The target is a carbohydrate-binding family 9-like protein from Oscillospiraceae.

Target sequence: MKITAVLQDSMPAFDMLPAVYPTDFPQEKGSFKPFMHTRLAAVAGVGLYVNHAVFENPDLIPIQRDEGDIFQNCCASFSLDPFPQASRYYINVTCDIYGGFLATLCDGAEIVDDLTREICADFTPLTQGGYNEIGVYWGCTFLLSERLFERLYGAHQLDETTVMKGNLYICCQNPKMAHFGTVSPVEERENPSVYRTDGFCDIEFLRL

Starting minibinder: MKYLIEVIAKGSKSFVLVDGASPFFKQEEDAKEFVKFAKDNDYDKVLVYRSDDSDDIDDAELFIEADFKNGKYIIND

Structure prediction before any mutation:
């Protein structure tokens, strides 16, 4: 399994880029499985832009945010070890339909630092959403900057020789609408978590 | 090329997801993955149309007809 990011000369038009989809739902049988696609675009001198788009069943989505735990909401999550040779630490970014945004530096299952303020200072994350009769759609766009990569890993190179590791998740731990979907397959667990490195796959960069 | 998707929920009115109002459907693969999602989630039917530039479904060509209720699945190349 591999994930493709696209090298761009400027801020991407995401709807023109290829997407990846979480299609592996190891712990759900017959329940609602959200539709998500993610597009990754790298701009040398700037960083890695990430765009999620999610479509969910409105009958199962609470209209109120759980202020104590983002994972009680429907959320999109991205884990990235941008320079695996430099560090075993990875970045996780989780966002939800309500504008919740949580970014962490992680070591295996442990959160070792909160990156939220720094990432938001580099680029204010964009959250979009709407309702219709049969679904809720929403999106989130954020930036993992080259400055962040340099500070955490001592490296920032974004070109066709760059290979990162990571995975993408669509998840919710609220029992009314629990789900856990991945782009790269992971080991089935009774209480799934995005804070993991099993199933990390190559993220490769190409110019179209 | 853009893709317009008409979704028919169980016993419900249909609606169309157009690219001007939704980020999902600029690419054929997005539409095909949406059809798989809809099958897994008990929607009755999905119609995917292809259009050069128009958001009017009457100007679009039917590309995929997925009738999950009746077990029909047709791709028109």
């Amino acid at each position: 399994m591999k994930i493709t990011a696209v090298l761009q000369d400027s801020m991407p038009a995401f709807d023109m880029l290829p997407a990846v989809y979480p299609t592996d739902f190891p712990q759900e049988k017959g329940s609602f499985k959200p539709f998500m696609h993610t597009r990754l675009a790298a701009v040398a001198g700037v960083g890695l832009y990430v765009n999620h788009a999610v479509f969910e069943n409105p009958d199962l989505i609470p209209i109120q945010r759980d202020e104590g735990d983002i994972f009680q909401n429907c959320c999109a999550s991205f884990s990235l070890d941008p320079f695996p040779q430099a560090s075993r630490y990875y970045i996780n970014v989780t966002c939800d339909i309500y504008g919740g945004f949580l970014a962490t530096l992680c070591d295996g299952a442990e959160i070792v630092d909160d990156l939220t303020r720094e990432i938001c200072a580099d680029f204010t994350p964009l959250t979009q959403g709407g309702y219709n009769e049969i679904g809720v759609y929403w999106g989130c766009t954020f930036l993992l900057s080259e400055r962040l990569f340099e500070r955490l890993y001592g490296a920032h190179q974004l070109d066709e020789t760059t290979v990162m590791k990571g995975n993408l998740y669509i998840c919710c731990q609220n029992p009314k609408m629990a789900h856990f979907g991945t782009v790269s397959p992971v080991e089935e667990r009774e209480n799934p978590s995005v804070y993991r490195t099993d199933g990390f796959c190559d993220i490769e960069f190409l110019r179209l | 090329m853009k893709y317009l998707i008409e979704v028919i929920a169980k016993g419900s009115k249909s609606f169309v997801l157009v690219d001007g109002a939704s980020p999902f459907f600029k690419q054929e693969e997005d539409a095909k993955e949406f059809v798989k999602f809809a099958k897994d989630n008990d929607y009755d039917k999905v119609l995917v149309y292809r259009s050069d530039d128009s958001d009017d479904i009457d100007d679009a060509e039917l590309f995929i007809e997925a009738d999950f209720k009746n077990g029909k699945y047709i791709i028109n190349d």

All structures and binding outcomes here are computed predictions, and none has been measured.

## Round 1: F24W and Q27L

In a binder loop, Phe24 rests against target Phe35, His37, Ala53 and Tyr137, while Gln27 hydrogen-bonds to the target backbone at Asp15 and Leu17. Prediction flags F24W with Q27L as probably looser than the running best, the starting design, which stays. No reliable pose emerges. Tryptophan may be too bulky, and leucine's side chain cannot form glutamine's hydrogen bonds, but the two effects are not separated.

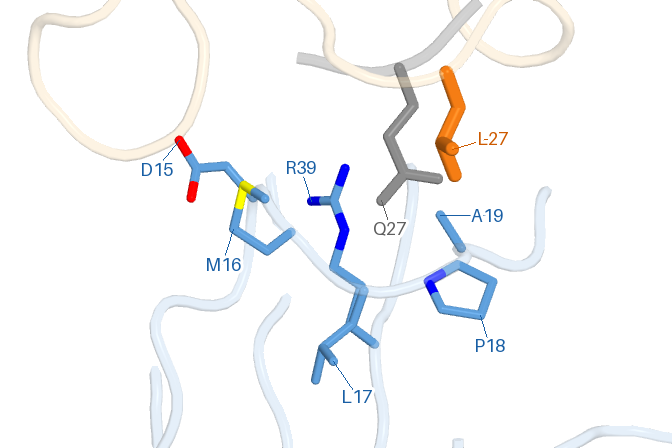
Q27L near target Asp15, Met16 and Leu17, with the old side chain gray, the new one orange and target residues blue. The close-ups each come from a single predicted structure, whose polar contacts are dashed; a bond that most other predictions lack is treated as absent in the text.

## Round 2: F15R

The binder's loop residue Phe15 touches target Ile134. Scoring F15R against the target places its predicted binding level with the running best, and the change is not kept. Arg15 makes no lasting contact, but binder Val16 and Val18 now meet Ile134, and Val16 also reaches target Glu133. These neighbours may make up for the missing ring.

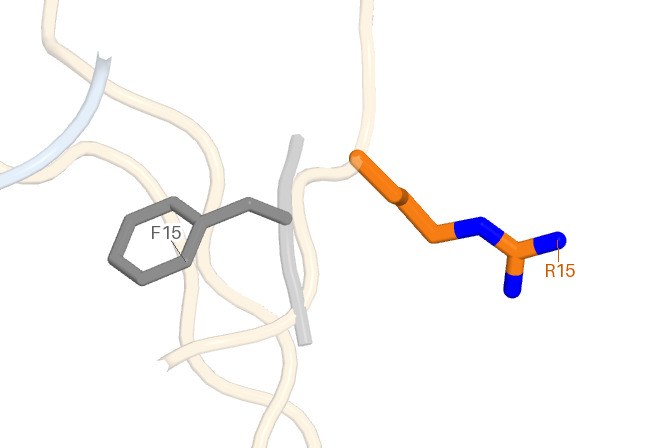
F15R, with the old binder laid onto the new pose and no target residue close enough to draw.

## Round 3: F24L and F34V

Binder Phe24 lies against target Phe35, His37, Ala53 and Tyr137, and Phe34, on the binder's helix, meets target Phe35 and Phe55. Engineered into the running best, F24L and F34V loosen predicted binding and are dropped. The binder cannot be placed with confidence. Shrinking both rings may leave target Phe35 poorly covered, though this round alone cannot assign the loss to either change.

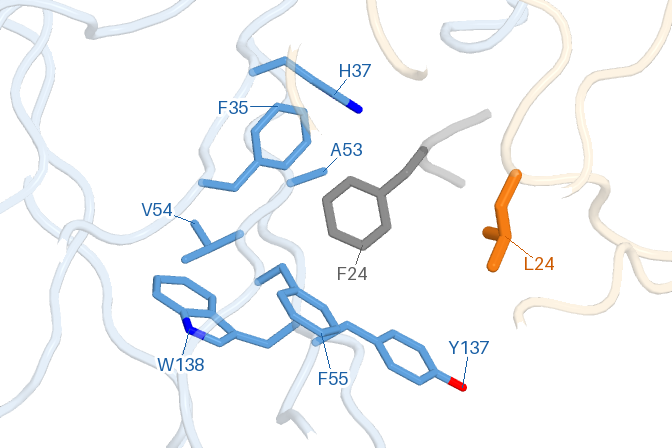
F24L, laid onto the earlier pose, among target Phe35, His37, Ala53 and Tyr137.

## Round 4: F24L

Binder Phe24, with the same contacts, now changes alone. Carrying F24L, the binder is predicted to bind better and becomes the running best.

The pose shifts, Leu24 has no consistent target contact, and binder Gln27 trades its hydrogen bond to the backbone of target Leu17 for one to Met16. These contacts do not explain the gain. The result does point to F34V as the damaging change in round 3.

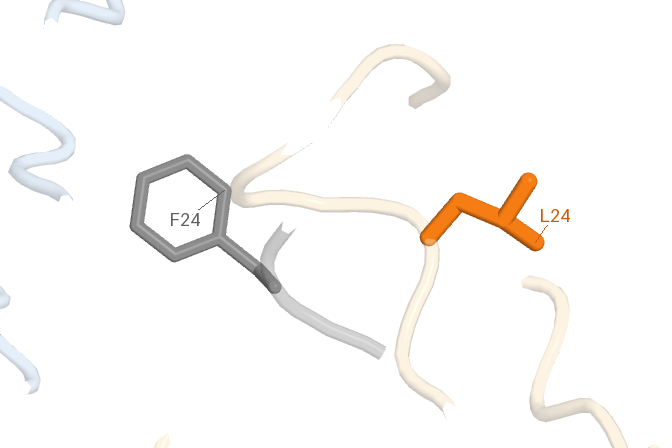
F24L, with the old binder laid onto the new pose and no target residue within drawing range.

## Round 5: F37D

On the binder's helix, Phe37 nestles among target Phe32, Pro34, Phe35 and Phe55. F37D is flagged in prediction as far looser than the running best and is discarded. No dependable pose remains. The likely cost is losing a broad nonpolar contact while putting a carboxylate, which prefers water, among aromatic rings.

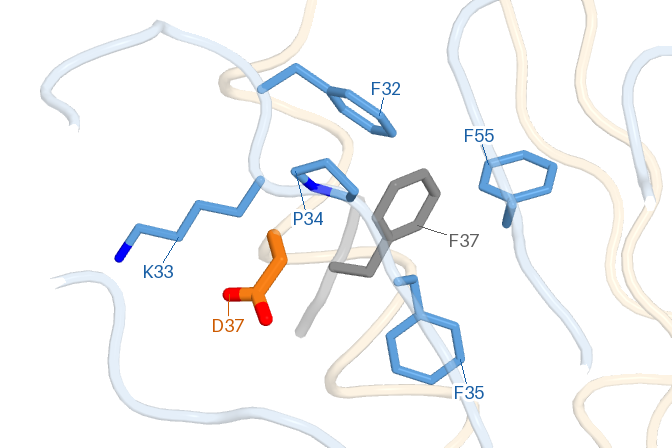
F37D beside target Phe32, Pro34, Phe35 and Phe55.

## Round 6: V16I and D30P

Binder loop residue Val16 only grazes target Ile134. The binder's helical Asp30 leans on target Tyr21, hydrogen-bonds to it and to His37, and forms a salt bridge with Arg39. Scoring places V16I with D30P far below the running best in predicted binding, and neither is kept.

The bound arrangement is uncertain. Proline is the likelier culprit, since it removes the carboxylate and can distort a helix, but it is not tested alone.

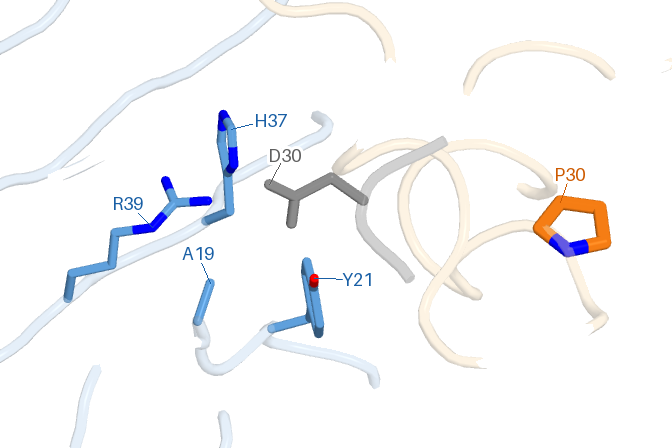
D30P, laid onto the earlier pose, near target Tyr21, His37 and Arg39.

## Round 7: K26N

Lys26, in the binder's loop, lies along target Asp15 and Met16 and forms a salt bridge with Asp15. Introduced into the running best, K26N weakens computed binding and is set aside. There is no trustworthy pose to inspect, but a short, neutral asparagine presumably gives up both the charge pairing and lysine's reach.

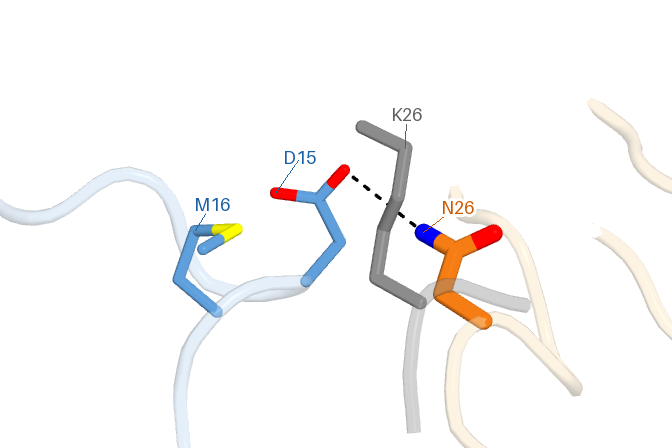
K26N next to target Asp15 and Met16.

## Round 8: N41K

Asn41, on the binder's helix, touches target Phe32 and hydrogen-bonds to the backbone of target Lys33. With N41K, modelled binding is impaired, and the running best stands. The variant has no reliable pose. Lysine probably cannot reproduce the short amide's hydrogen bond, and its charge may be unwelcome beside Lys33.

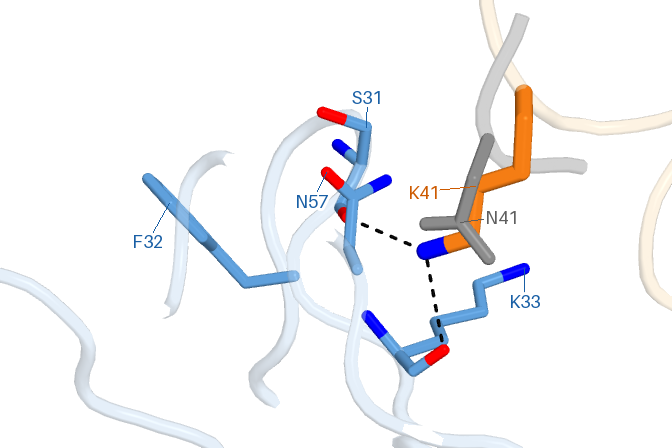
N41K near target Ser31, Phe32, Lys33 and Asn57.

## Round 9: V18T and S22F

Neither Val18 nor Ser22, both in the binder's loop, keeps steady contact with the target. Prediction flags V18T with S22F as probably looser than the running best, so both are dropped. No convincing pose appears, and the earlier contacts offer no explanation. An altered loop shape is one possibility.

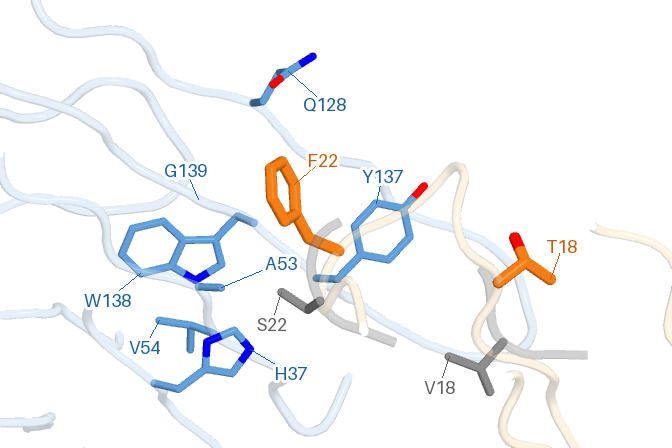
V18T and S22F near target His37, Ala53, Gln128 and Tyr137.

## Round 10: E33M

Glu33, on the binder's helix, sits against target Tyr21 and Phe35. Scoring E33M places its predicted binding above the running best, and it is carried forward with F24L.

The pose shifts, and Met33 touches only Tyr21. Binder Phe15 gains contact with target Phe55, while binder Ser22 and the backbone of Ala21 engage target Tyr137. Binder Val7 and Tyr43 lose their links to target Ile134. An uncharged side chain plausibly suits this aromatic surface better, although the rearrangement may also contribute.

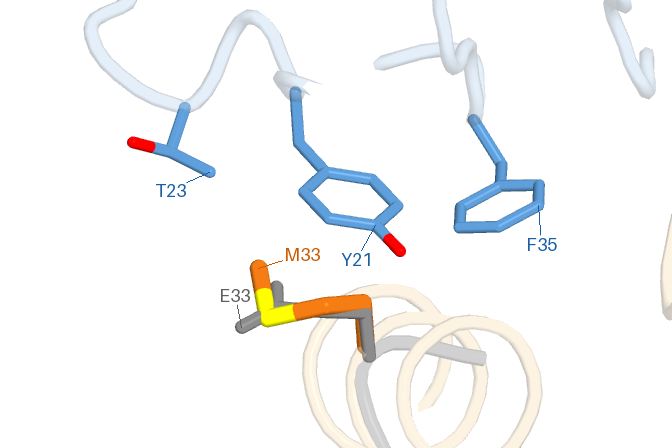
E33M beside target Tyr21, Thr23 and Phe35.

## Round 11: A21L

Binder loop residue Ala21 hydrogen-bonds through its backbone to target Tyr137. Built into the running best, A21L leaves predicted binding about the same and is not adopted.

Leu21 packs against Tyr137 in place of the hydrogen bond, and binder Val16 meets target Ile134. Meanwhile, binder Phe15 leaves target Phe55 and binder Pro23 leaves Tyr137. The gains and losses appear to cancel.

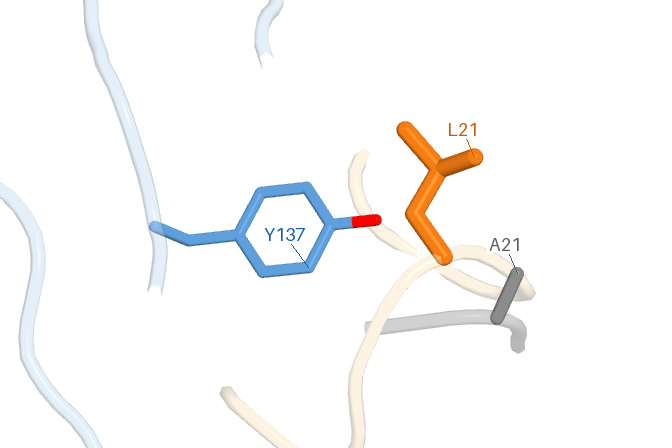
A21L next to target Tyr137.

## Round 12: P23L and F25D

In the binder's loop, Pro23 touches target Ala53 and Tyr137, and Phe25 touches target Phe35. Carrying P23L and F25D, the binder is predicted to be severely impaired, and the running best is retained. Its placement is unresolved. Putting a charge where a ring met Phe35 is a plausible cause, but a cost from Leu23 cannot be excluded.

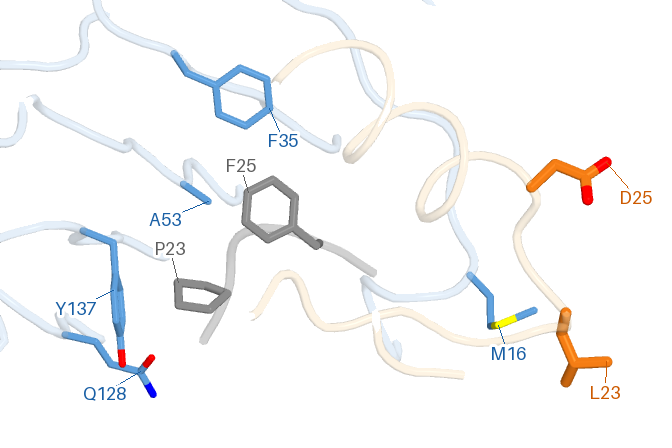
P23L and F25D, laid onto the earlier pose, near target Phe35, Ala53 and Tyr137.

## Round 13: F34L

The binder's helical Phe34 contacts target Phe35 and Phe55. F34L is flagged as far looser in predicted binding than the running best and is not kept. No credible pose is found. Together with the evidence against valine from rounds 3 and 4, this suggests that the site needs the size or flat face of a ring, beyond simple hydrophobicity.

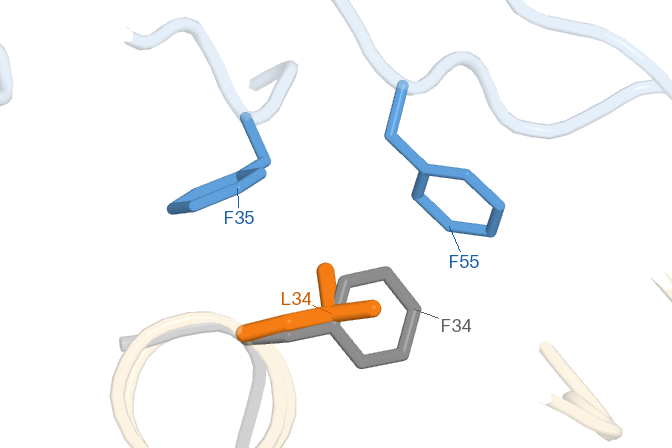
F34L beside target Phe35 and Phe55.

## Round 14: V16T and P23I

In the binder's loop, Val16 has no stable target contact, while Pro23 rests on target Ala53 and Tyr137. Scoring puts V16T with P23I far above the running best in predicted binding, and both are carried forward.

Thr16 hydrogen-bonds to target Glu133 and packs against it and Ile134. Ile23 meets target Gln128, Tyr137 and Trp138, and its backbone hydrogen-bonds to target His37. Binder Val7, Leu17 and Val18 gain contacts with target Ile134, Asn132 and Phe55, respectively. Binder Phe15 lets go of Phe55, and binder Ala21 and Ser22 of Tyr137.

Threonine adds a hydroxyl at nearly valine's size, while replacing proline frees the backbone and supplies an amide hydrogen. Either or both may help seat the loop.

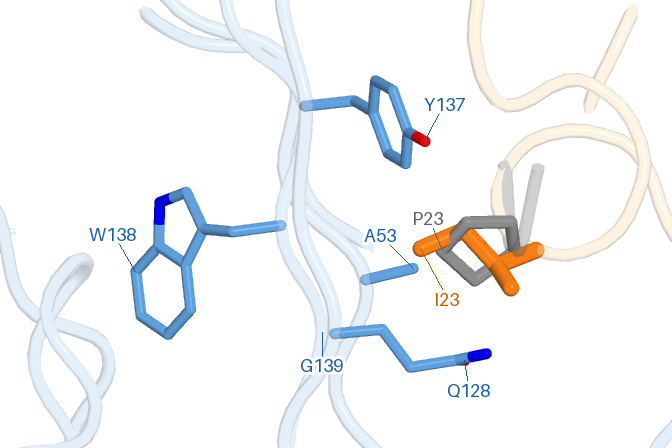
P23I among target Ala53, Gln128, Tyr137 and Trp138.

## Round 15: L17E and D19Y

Binder Leu17 hydrogen-bonds through its backbone to target Asn132, and its loop neighbour Asp19 touches target Tyr137. Engineered into the running best, L17E and D19Y sharply loosen computed binding and are discarded.

The pose shifts, leaving Glu17 without a steady partner and Tyr19 against target Glu133. Binder Thr16 loses its packing against target Glu133 and Ile134, and binder Val18 leaves target Phe55. New contacts elsewhere apparently cannot offset the displaced loop, and either change could be responsible.

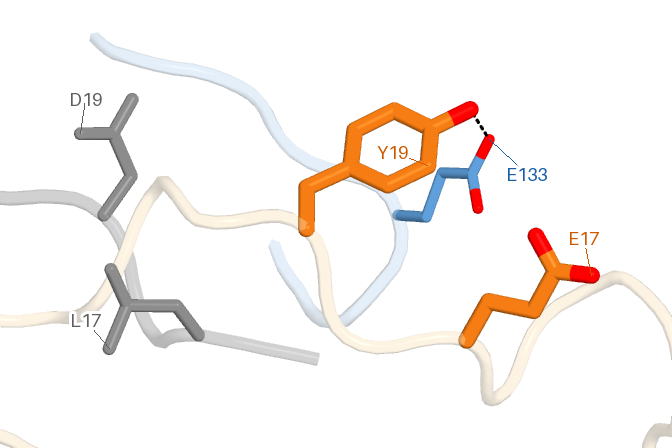
L17E and D19Y with target Glu133, the old binder laid onto the new pose.

## Round 16: L24I

Binder loop residue Leu24 now lies against target Phe35, Ala53, Val54, Phe55 and Tyr137, with a backbone hydrogen bond to His37. With L24I, the binder is expected to bind far more weakly than the running best, so leucine stays.

In the shifted pose, Ile24 has no persistent contact, binder Thr16 loses its packing, and binder Leu17 loses its bond to target Asn132. The two side chains are the same size, so isoleucine's branching next to the backbone probably fits this loop poorly.

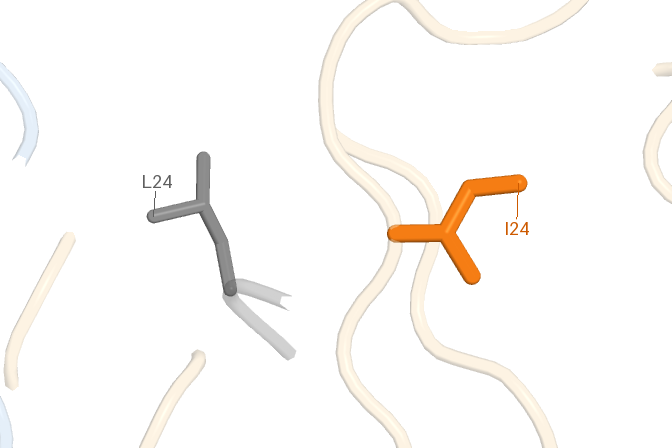
L24I, with the old binder laid onto the new pose and no target residue near enough to show.

## Round 17: F37I

The binder's helical Phe37 covers target Phe32, Lys33, Pro34, Phe35 and Phe55. Prediction flags F37I as probably indistinguishable from the running best, and phenylalanine is retained.

Ile37 keeps only Lys33 and Phe35. However, binder Met33 gains target Thr23 and Phe35, and binder Gln27 hydrogen-bonds to the backbone of target Leu17. Unlike aspartate, isoleucine keeps the site nonpolar, which may let these other contacts compensate.

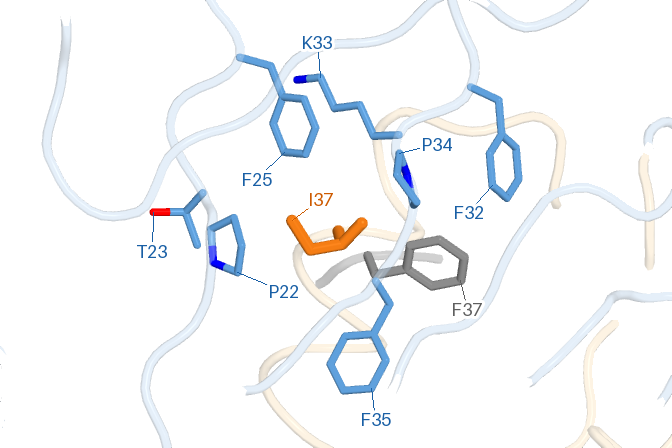
F37I near target Phe32, Lys33, Pro34 and Phe35.

## Final design

The overall best comes from round 14. It carries V16T, P23I, F24L and E33M, and is predicted to bind far better than the start, with a confidently modelled interface.

Final sequence: MKYLIEVIAKGSKSFTLVDGASILFKQEEDAKMFVKFAKDNDYDKVLVYRSDDSDDIDDAELFIEADFKNGKYIIND

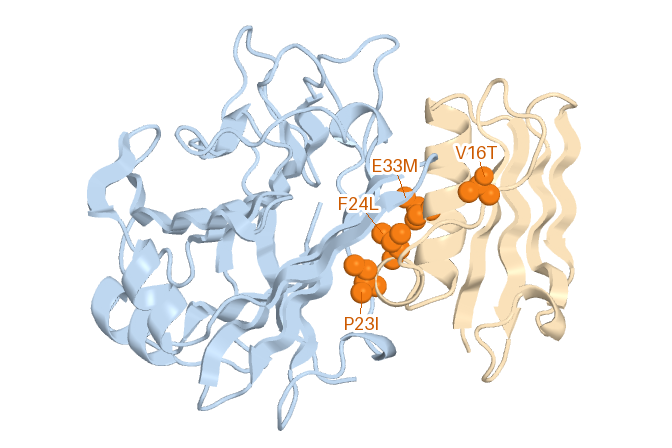
The final complex, with the target pale blue, the binder pale orange and side chains that differ from the start as orange spheres.

## What the target wants

The predictions favor a nonpolar helix face over the target's aromatic patch at Phe32, Phe35 and Phe55. Binder position 34 prefers phenylalanine to leucine or valine, while position 37 accepts phenylalanine or isoleucine. At position 33, methionine is favored over glutamate beside target Tyr21.

In the binder's loop, they favor leucine at 24 over phenylalanine or isoleucine. They also favor Thr16 near target Glu133 together with Ile23 near target Tyr137, though these are only tested as a pair. The backbones of binder residues 23 and 24 bond to target His37, and that of residue 17 to target Asn132, so loop shape probably matters too.

Around this core, the predictions favor keeping the polar links from binder Lys26 to target Asp15 and from binder Asn41 to the target's Lys33 backbone. Binder Asp30, paired with target Arg39, and binder Gln27 also look worth keeping, on the weaker evidence of double changes. The things to avoid are negative charge against the aromatic patch, smaller side chains at 34, and changes that unseat the loop, even one as mild as leucine to isoleucine.